The binder covers a mostly helical surface of a DUF7344 domain-containing protein from Halobacteriales, where acidic side chains surround exposed nonpolar ones.

Target: MVDRLFEAMSNTQRRRVLVALLERDSREDVPIPEAVHTGEKTLTGLRREMHHSHLPKLEAMGYVRWDQDSQTVTRGPQFEEIAPLLQLLLTNEDALPDEFP

Starting nanobody: QVQLVESGGGLVQPGGSLRLSCAASGSPVSSPNMGWYRQAPGEQRESVASMISPRYINYADSVKGRFTISRDNAKNTVALQMNSLKPEDTAVYYCHARLYSRGGSDDYWGQGTQVTVSS

Predicted starting complex, target first:
Amino acid sequence: MVDRLFEAMSNTQRRRVLVALLERDSREDVPIPEAVHTGEKTLTGLRREMHHSHLPKLEAMGYVRWDQDSQTVTRGPQFEEIAPLLQLLLTNEDALPDEFP
Amino acid sequence: QVQLVESGGGLVQPGGSLRLSCAASGSPVSSPNMGWYRQAPGEQRESVASMISPRYINYADSVKGRFTISRDNAKNTVALQMNSLKPEDTAVYYCHARLYSRGGSDDYWGQGTQVTVSS
């Protein structure tokens, strides 16, 4: 369990997806990649990364439910497992590198 | 246990302003994710604004630019400044807090305060 938490957290794009889910209502669909696009990558490139790597991994861990038809995610059945860690990090950001999440 | 007490609702004309306040008591292990929801008659309760910390704030699209959530840690309160109010904003407004712990999460709700926007 702990190793799974840190594996999910080990990539910037996955952290941004998880934070986007945490800060929104639990019932809200989050459009990916649009909701986490910072402009450093093209939307097309980011969508490819999300589709082939990050969303499958987060879904397999149970942290997201991914609707490929609508290109959205919602909180997965195991999201409450990682939510306390995310909350702790976001409320203590002064101790983290500036690029966090 | 966290207890939430809301105040500041009322009747206001379109274009007017109101400030809702929510006093939180209890001592959570971590800072809660706090926010405001609203429910109009015959509708589902919807999120209006939420704050994890001053840097992580989310607003419903319908209220962006008009509503501002803030927290005063010294007074242990969360507030919703509502400007440029419209009849569509008429609803019961609920303070909400979600606390995370090793056992999962707990949600806490205030009793609600009525906001009515009409001429």

Residues are numbered sequentially along each chain, not by an antibody scheme. All structures, and all verdicts on binding, are computed rather than measured. Each mutant is compared with the template, the best design so far, which stays in place unless a replacement is named.

## Mutant 1

In the binder's CDR2, N58 rests against target E23. What does N58→D do?

Result: Computed binding goes down, and no reliable pose emerges. The new negative charge is probably unwelcome beside a glutamate.

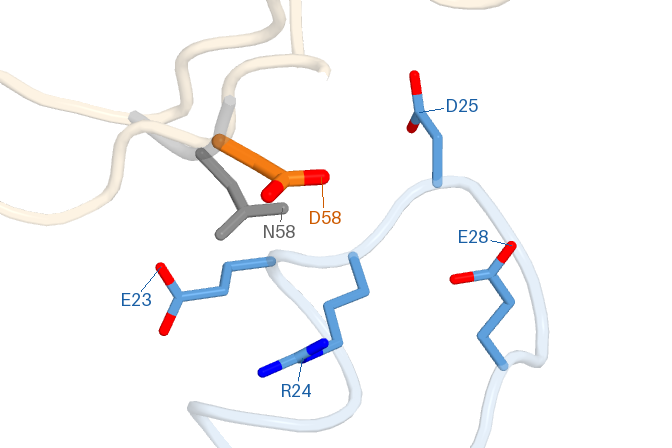
N58→D near target E23, R24, D25 and E28, with the old side chain gray, the new one orange and target residues blue. Here and below, any dashes link polar atoms that lie close in one sampled model; the text counts only contacts that most of the models share.

## Mutant 2

Binder S31 meets target Q87 and T91, I52 lies against L22, E23 and L90, S53 grazes L90, and Y100 covers L22, A83, P84 and Q87. How does S31→K/I52→F/S53→R/Y100→R fare?

Result: It is a poorer predicted binder, with uncertain placement. Disturbed nonpolar packing is plausible, but no single change can be blamed.

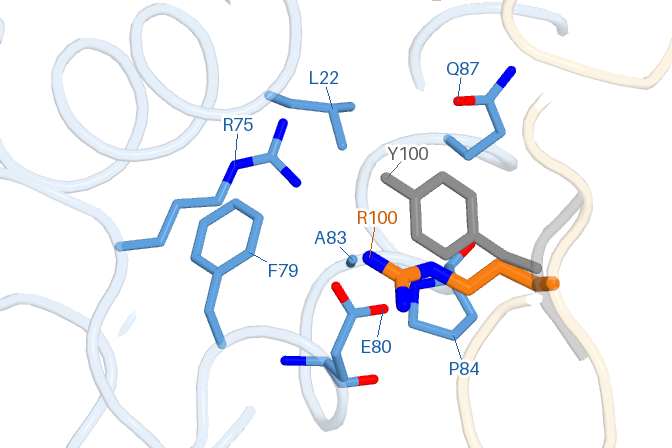
Y100→R overlaid on the template's pose, near target L22, A83, P84 and Q87.

## Mutant 3

CDR2's R55 forms a salt bridge with target E93. What follows from R55→N?

Result: Predicted binding is essentially unchanged. Asparagine hydrogen-bonds to E93, suggesting that a neutral polar group can serve here.

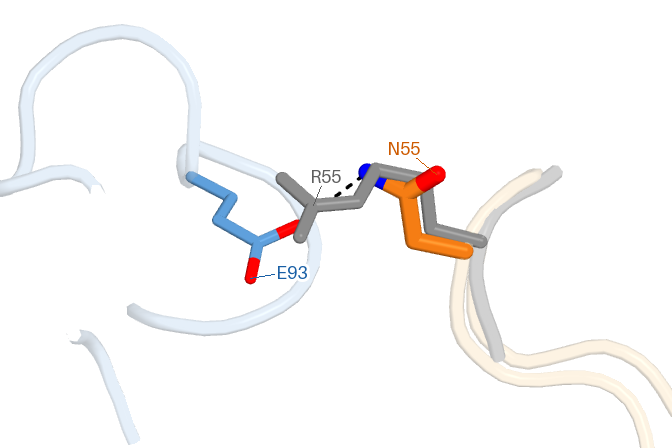
R55→N beside target E93.

## Mutant 4

Binder N58 touches target E23. What happens with N58→H?

Result: Predicted affinity is much higher, and this becomes the template. Histidine lies against both E23 and R24, probably offering a broader surface without negative charge. Nearby, binder S53 and R55 gain hydrogen bonds to the backbone of target L90 and F100, respectively, while binder S47 leaves target D25 and Y56 leaves E93.

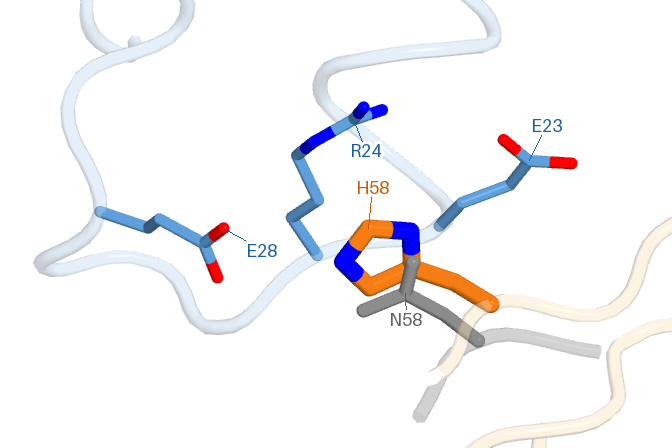
N58→H among target E23, R24 and E28.

## Mutant 5

In CDR3, S105 hydrogen-bonds to target E80. Does S105→E matter?

Result: Computed binding holds steady. A new salt bridge to target R75 may be offset by repulsion from E80.

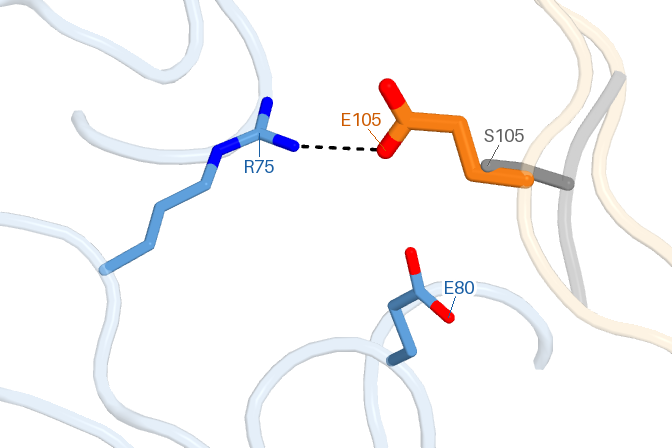
S105→E with target R75 and E80.

## Mutant 6

CDR1's S31 touches target T91 and hydrogen-bonds through its backbone to Q87. What does S31→L bring?

Result: Predicted affinity is about the same. Leucine makes no lasting contact, but binder P32 settles against Q87 and R55 adds hydrogen bonds to target E93 and D98, perhaps compensating.

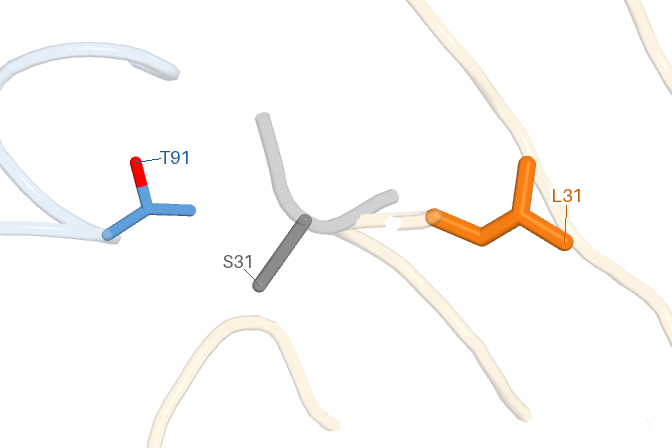
S31→L near target T91.

## Mutant 7

Binder N33 skims target L22 and Q87, H58 contacts E23 and R24, S101 grazes P84, and S105 bonds to E80. What is expected of N33→L/H58→N/S101→V/S105→Y?

Result: Predicted binding is sharply reduced, with no dependable pose. Undoing the histidine of mutant 4 probably contributes, though the other changes may too.

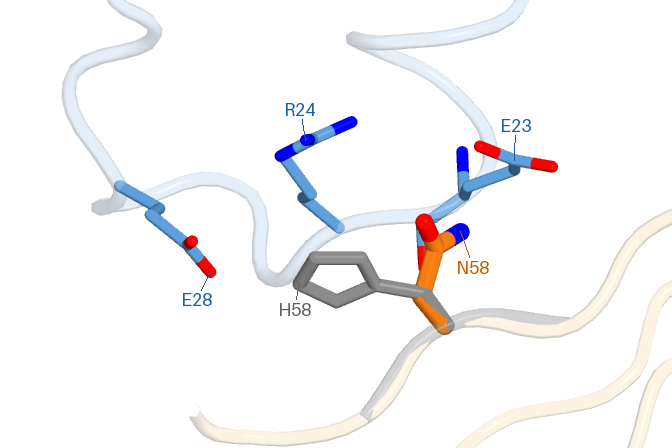
H58→N overlaid on the template's pose, near target E23, R24 and E28.

## Mutant 8

Binder R55 now lies along target E93, forms a salt bridge with it and hydrogen-bonds to the backbone of target F100. How does R55→M compare?

Result: The change is predicted to destabilize the complex. Methionine keeps the packing but loses both polar interactions. Since asparagine was tolerated on the earlier template, hydrogen bonding may matter more than charge.

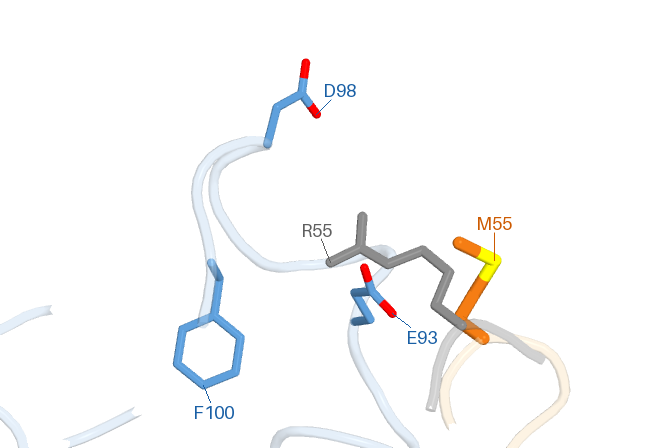
R55→M with target E93, D98 and F100.

## Mutant 9

Binder S31 meets target Q87 and T91, P32 brushes Q87, H58 contacts E23 and R24, and S105 bonds to E80. Where does S31→G/P32→L/H58→N/S105→R lead?

Result: Computed binding goes down steeply. All the new residues touch the target only lightly or, for R105, sit near the like charge of target R75. Binder R45 and S53 lose hydrogen bonds, although R98 and Y100 gain some. Losing histidine is again a suspect, but is not isolated.

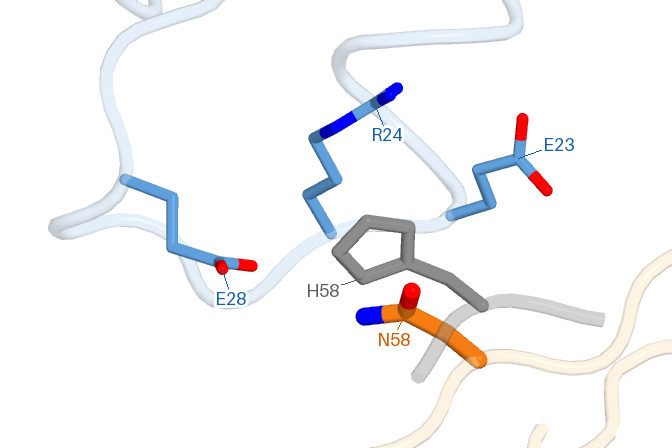
H58→N beside target E23, R24 and E28.

## Mutant 10

CDR2's Y56 nestles against target V19, L90 and P101 and hydrogen-bonds to the backbone of target F100. What is the effect of Y56→I?

Result: This is a far poorer predicted binder, and it cannot be placed reliably. Isoleucine is nonpolar too, but presumably lacks the ring's reach and the hydroxyl this site uses.

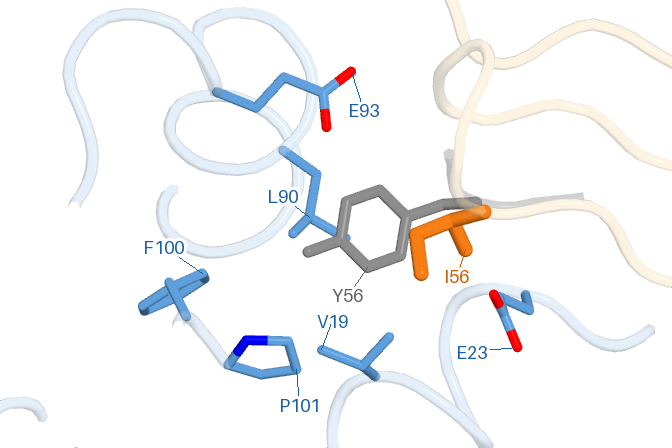
Y56→I overlaid on the template's pose, near target V19, L90, F100 and P101.

## Mutant 11

Binder P54 and G104 graze target E93 and E80, respectively, Y56 covers V19, L90 and P101, and H58 meets E23 and R24. What about P54→Q/Y56→S/H58→Q/G104→D?

Result: Predicted affinity is much lower, and the pose is unresolved. Removing both rings is a likely cause, though the individual effects cannot be separated.

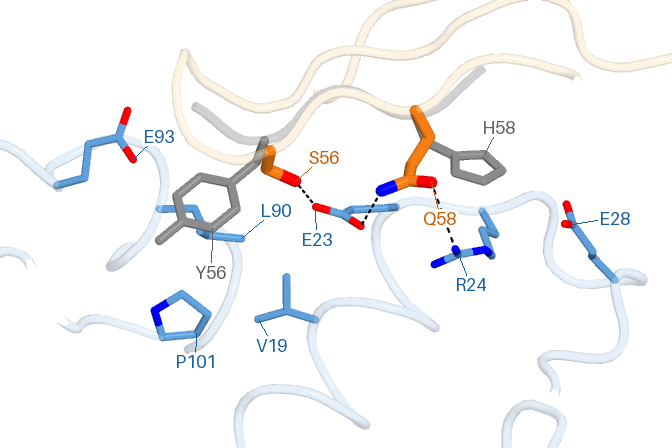
Y56→S and H58→Q with target V19, E23, R24, L90 and P101.

## Mutant 12

CDR3's Y100 spans target L22, A83, P84 and Q87. What does Y100→R do alone?

Result: Predicted binding is greatly reduced, leaving no trustworthy pose. This largely nonpolar patch seems to suit a flat ring better than a flexible, charged chain, despite the target's overall acidity.

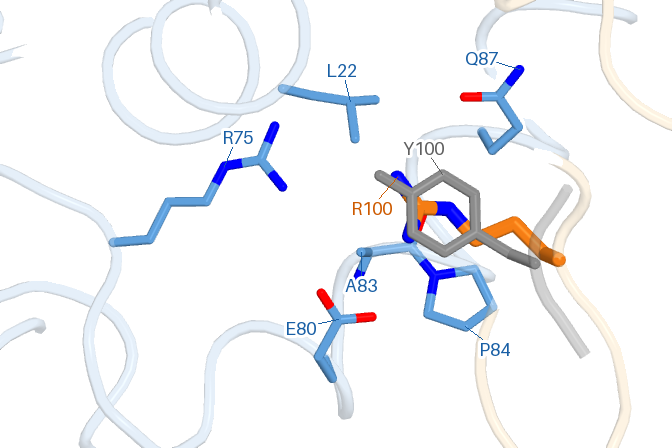
Y100→R overlaid on the template's pose, near target L22, R75, A83, P84 and Q87.

## Mutant 13

Binder S53 hydrogen-bonds to target E93 and the backbone of L90. How does S53→A turn out?

Result: Computed binding hardly moves. Alanine only brushes those residues, while binder R98 regains a salt bridge with target E80. The hydroxyl appears dispensable.

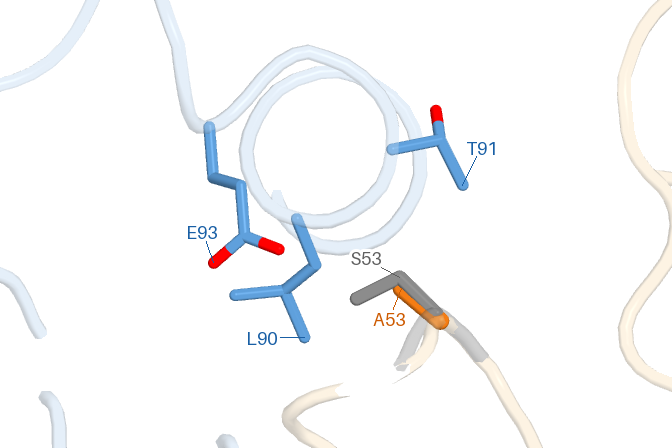
S53→A near target L90, T91 and E93.

## Mutant 14

Binder S31 meets target Q87 and T91, P54 skims E93, and CDR3's L99 and R102 have no lasting partners. What comes of S31→T/P54→S/L99→N/R102→Y?

Result: The combination is predicted to stabilize the complex and becomes the template. T31 loses contact, but S54 hydrogen-bonds to target E93 and N99 to Q87, while Y102 lies against P84 and bonds to the backbone of E81. Binder Y100 also engages target R75 and E80. Recruiting idle positions probably helps, though no change earns the credit alone.

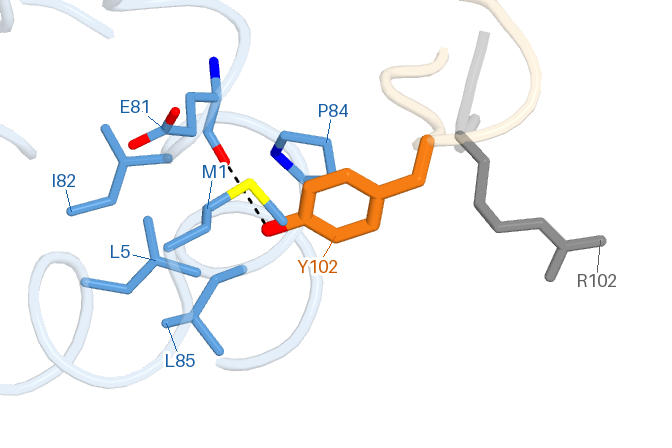
R102→Y near target L5, E81, P84 and L85.

## Mutant 15

Binder S53 still bonds to target E93 and the L90 backbone. What does S53→K produce?

Result: Computed binding goes down markedly, and no clear pose remains. Lysine could in principle pair with E93, but alanine's tolerance suggests that the site has room only for something small.

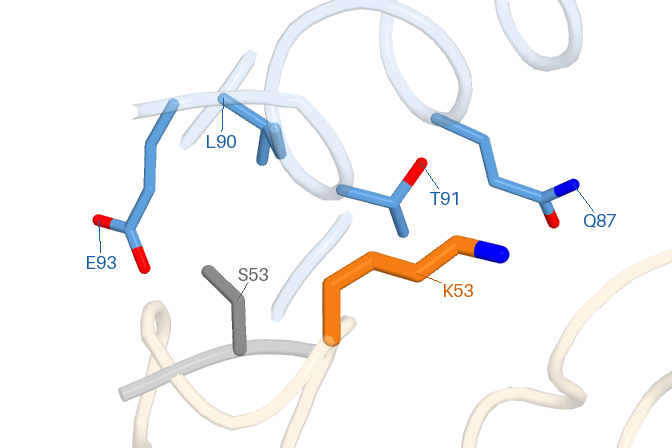
S53→K overlaid on the template's pose, near target Q87, L90, T91 and E93.

## Mutant 16

Binder S50 bonds to the backbone of target E23, S54 bonds to E93, I57 grazes E23, and Y102 engages E81 and P84. How does S50→R/S54→K/I57→Y/Y102→L perform?

Result: It is a comparable predicted binder. R50 and Y57 contact target E23, K54 forms a salt bridge with D94, and H58 bonds to R24 and E28. However, L102 scarcely reaches P84, and binder R45 and S53 lose hydrogen bonds. Gains and losses may cancel.

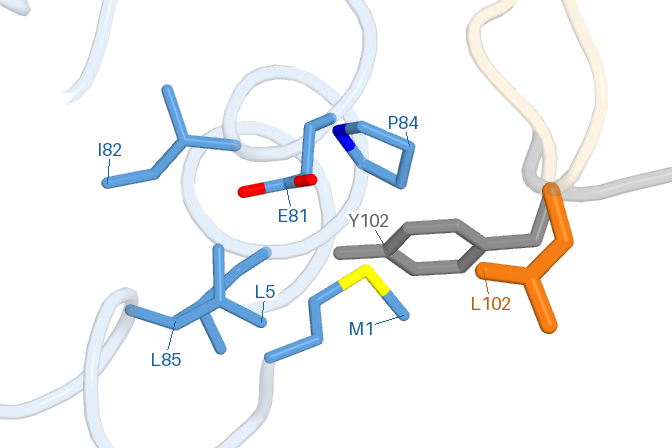
Y102→L near target L5, E81, P84 and L85.

## Mutant 17

Binder S105 retains its hydrogen bond to target E80. What happens with S105→V?

Result: Predicted affinity stays level. Valine rests against E80, while binder Y100 loses that contact. As with glutamate, the serine's bond seems replaceable.

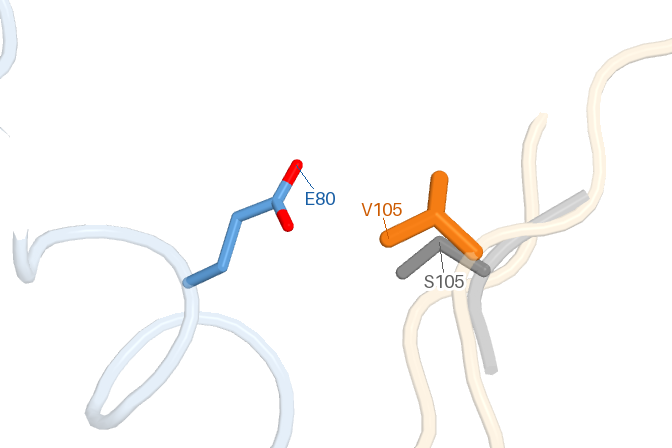
S105→V beside target E80.

## Mutant 18

Binder H58 lies against target E23 and R24. What is the outcome of H58→D?

Result: The change is predicted to destabilize the complex severely. Aspartate keeps touching R24 but loses E23 and approaches the like charge of target E28. Binder S53 and S54 also lose hydrogen bonds. Repulsion would explain both this result and mutant 1.

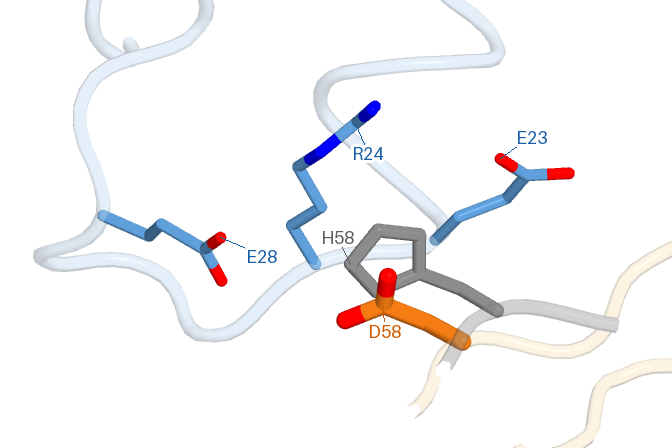
H58→D among target E23, R24 and E28.

## Mutant 19

CDR1's P32 now sits against target Q87 and T91. What does P32→L do alone?

Result: Predicted binding is improved, and this becomes the template. Leucine merely brushes T91, while binder S53 gains packing against target E93. These contacts do not readily explain the gain. The same change appeared in mutant 9, showing that a poor combination can contain a change that helps in another setting.

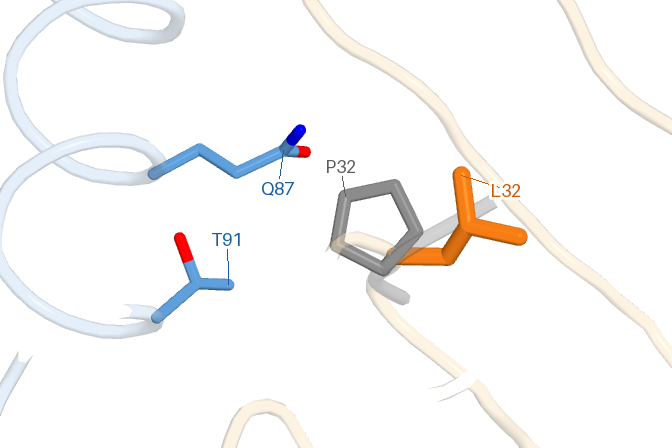
P32→L near target Q87 and T91.

## The best design

Mutant 19 is the best overall, a far better predicted binder than the starting nanobody, with a confidently modelled interface. It carries S31→T/P32→L/P54→S/N58→H/L99→N/R102→Y.

Final sequence: QVQLVESGGGLVQPGGSLRLSCAASGSPVSTLNMGWYRQAPGEQRESVASMISSRYIHYADSVKGRFTISRDNAKNTVALQMNSLKPEDTAVYYCHARNYSYGGSDDYWGQGTQVTVSS

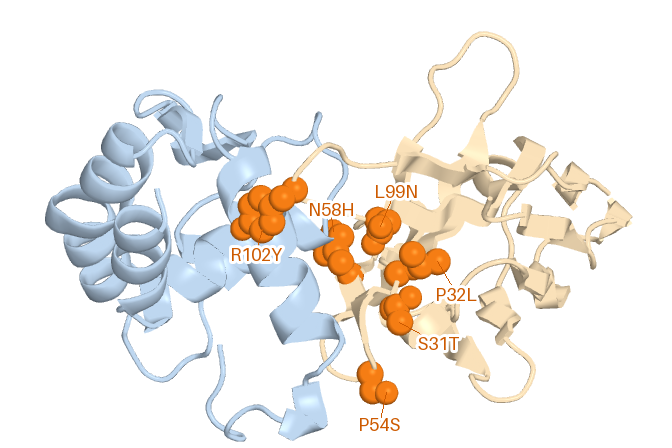
The final complex, with the target pale blue, the binder pale orange and side chains that differ from the start as orange spheres.

## What this target wants

The predictions favor three rings on the binder: Y56 against target V19, L90 and P101, Y100 across target L22, A83, P84 and Q87, and H58 against target E23 and R24. Binder I52 adds nonpolar contact with target L22 and L90, though it was never varied alone.

Around these, the predictions favor a small residue at binder position 53 and a hydrogen-bonding side chain at 55, both facing target E93. Leucine is preferred to proline at 32 in the final setting. Binder S54, N99 and Y102 add polar contacts and are supported as a group, while positions 31 and 105 tolerate some variety.

The changes to avoid, by these predictions, are aspartate at 58, lysine at 53, methionine at 55, isoleucine at 56 and arginine at 100. Although the target is acidic, added positive charge appears to be no substitute for a side chain that fits.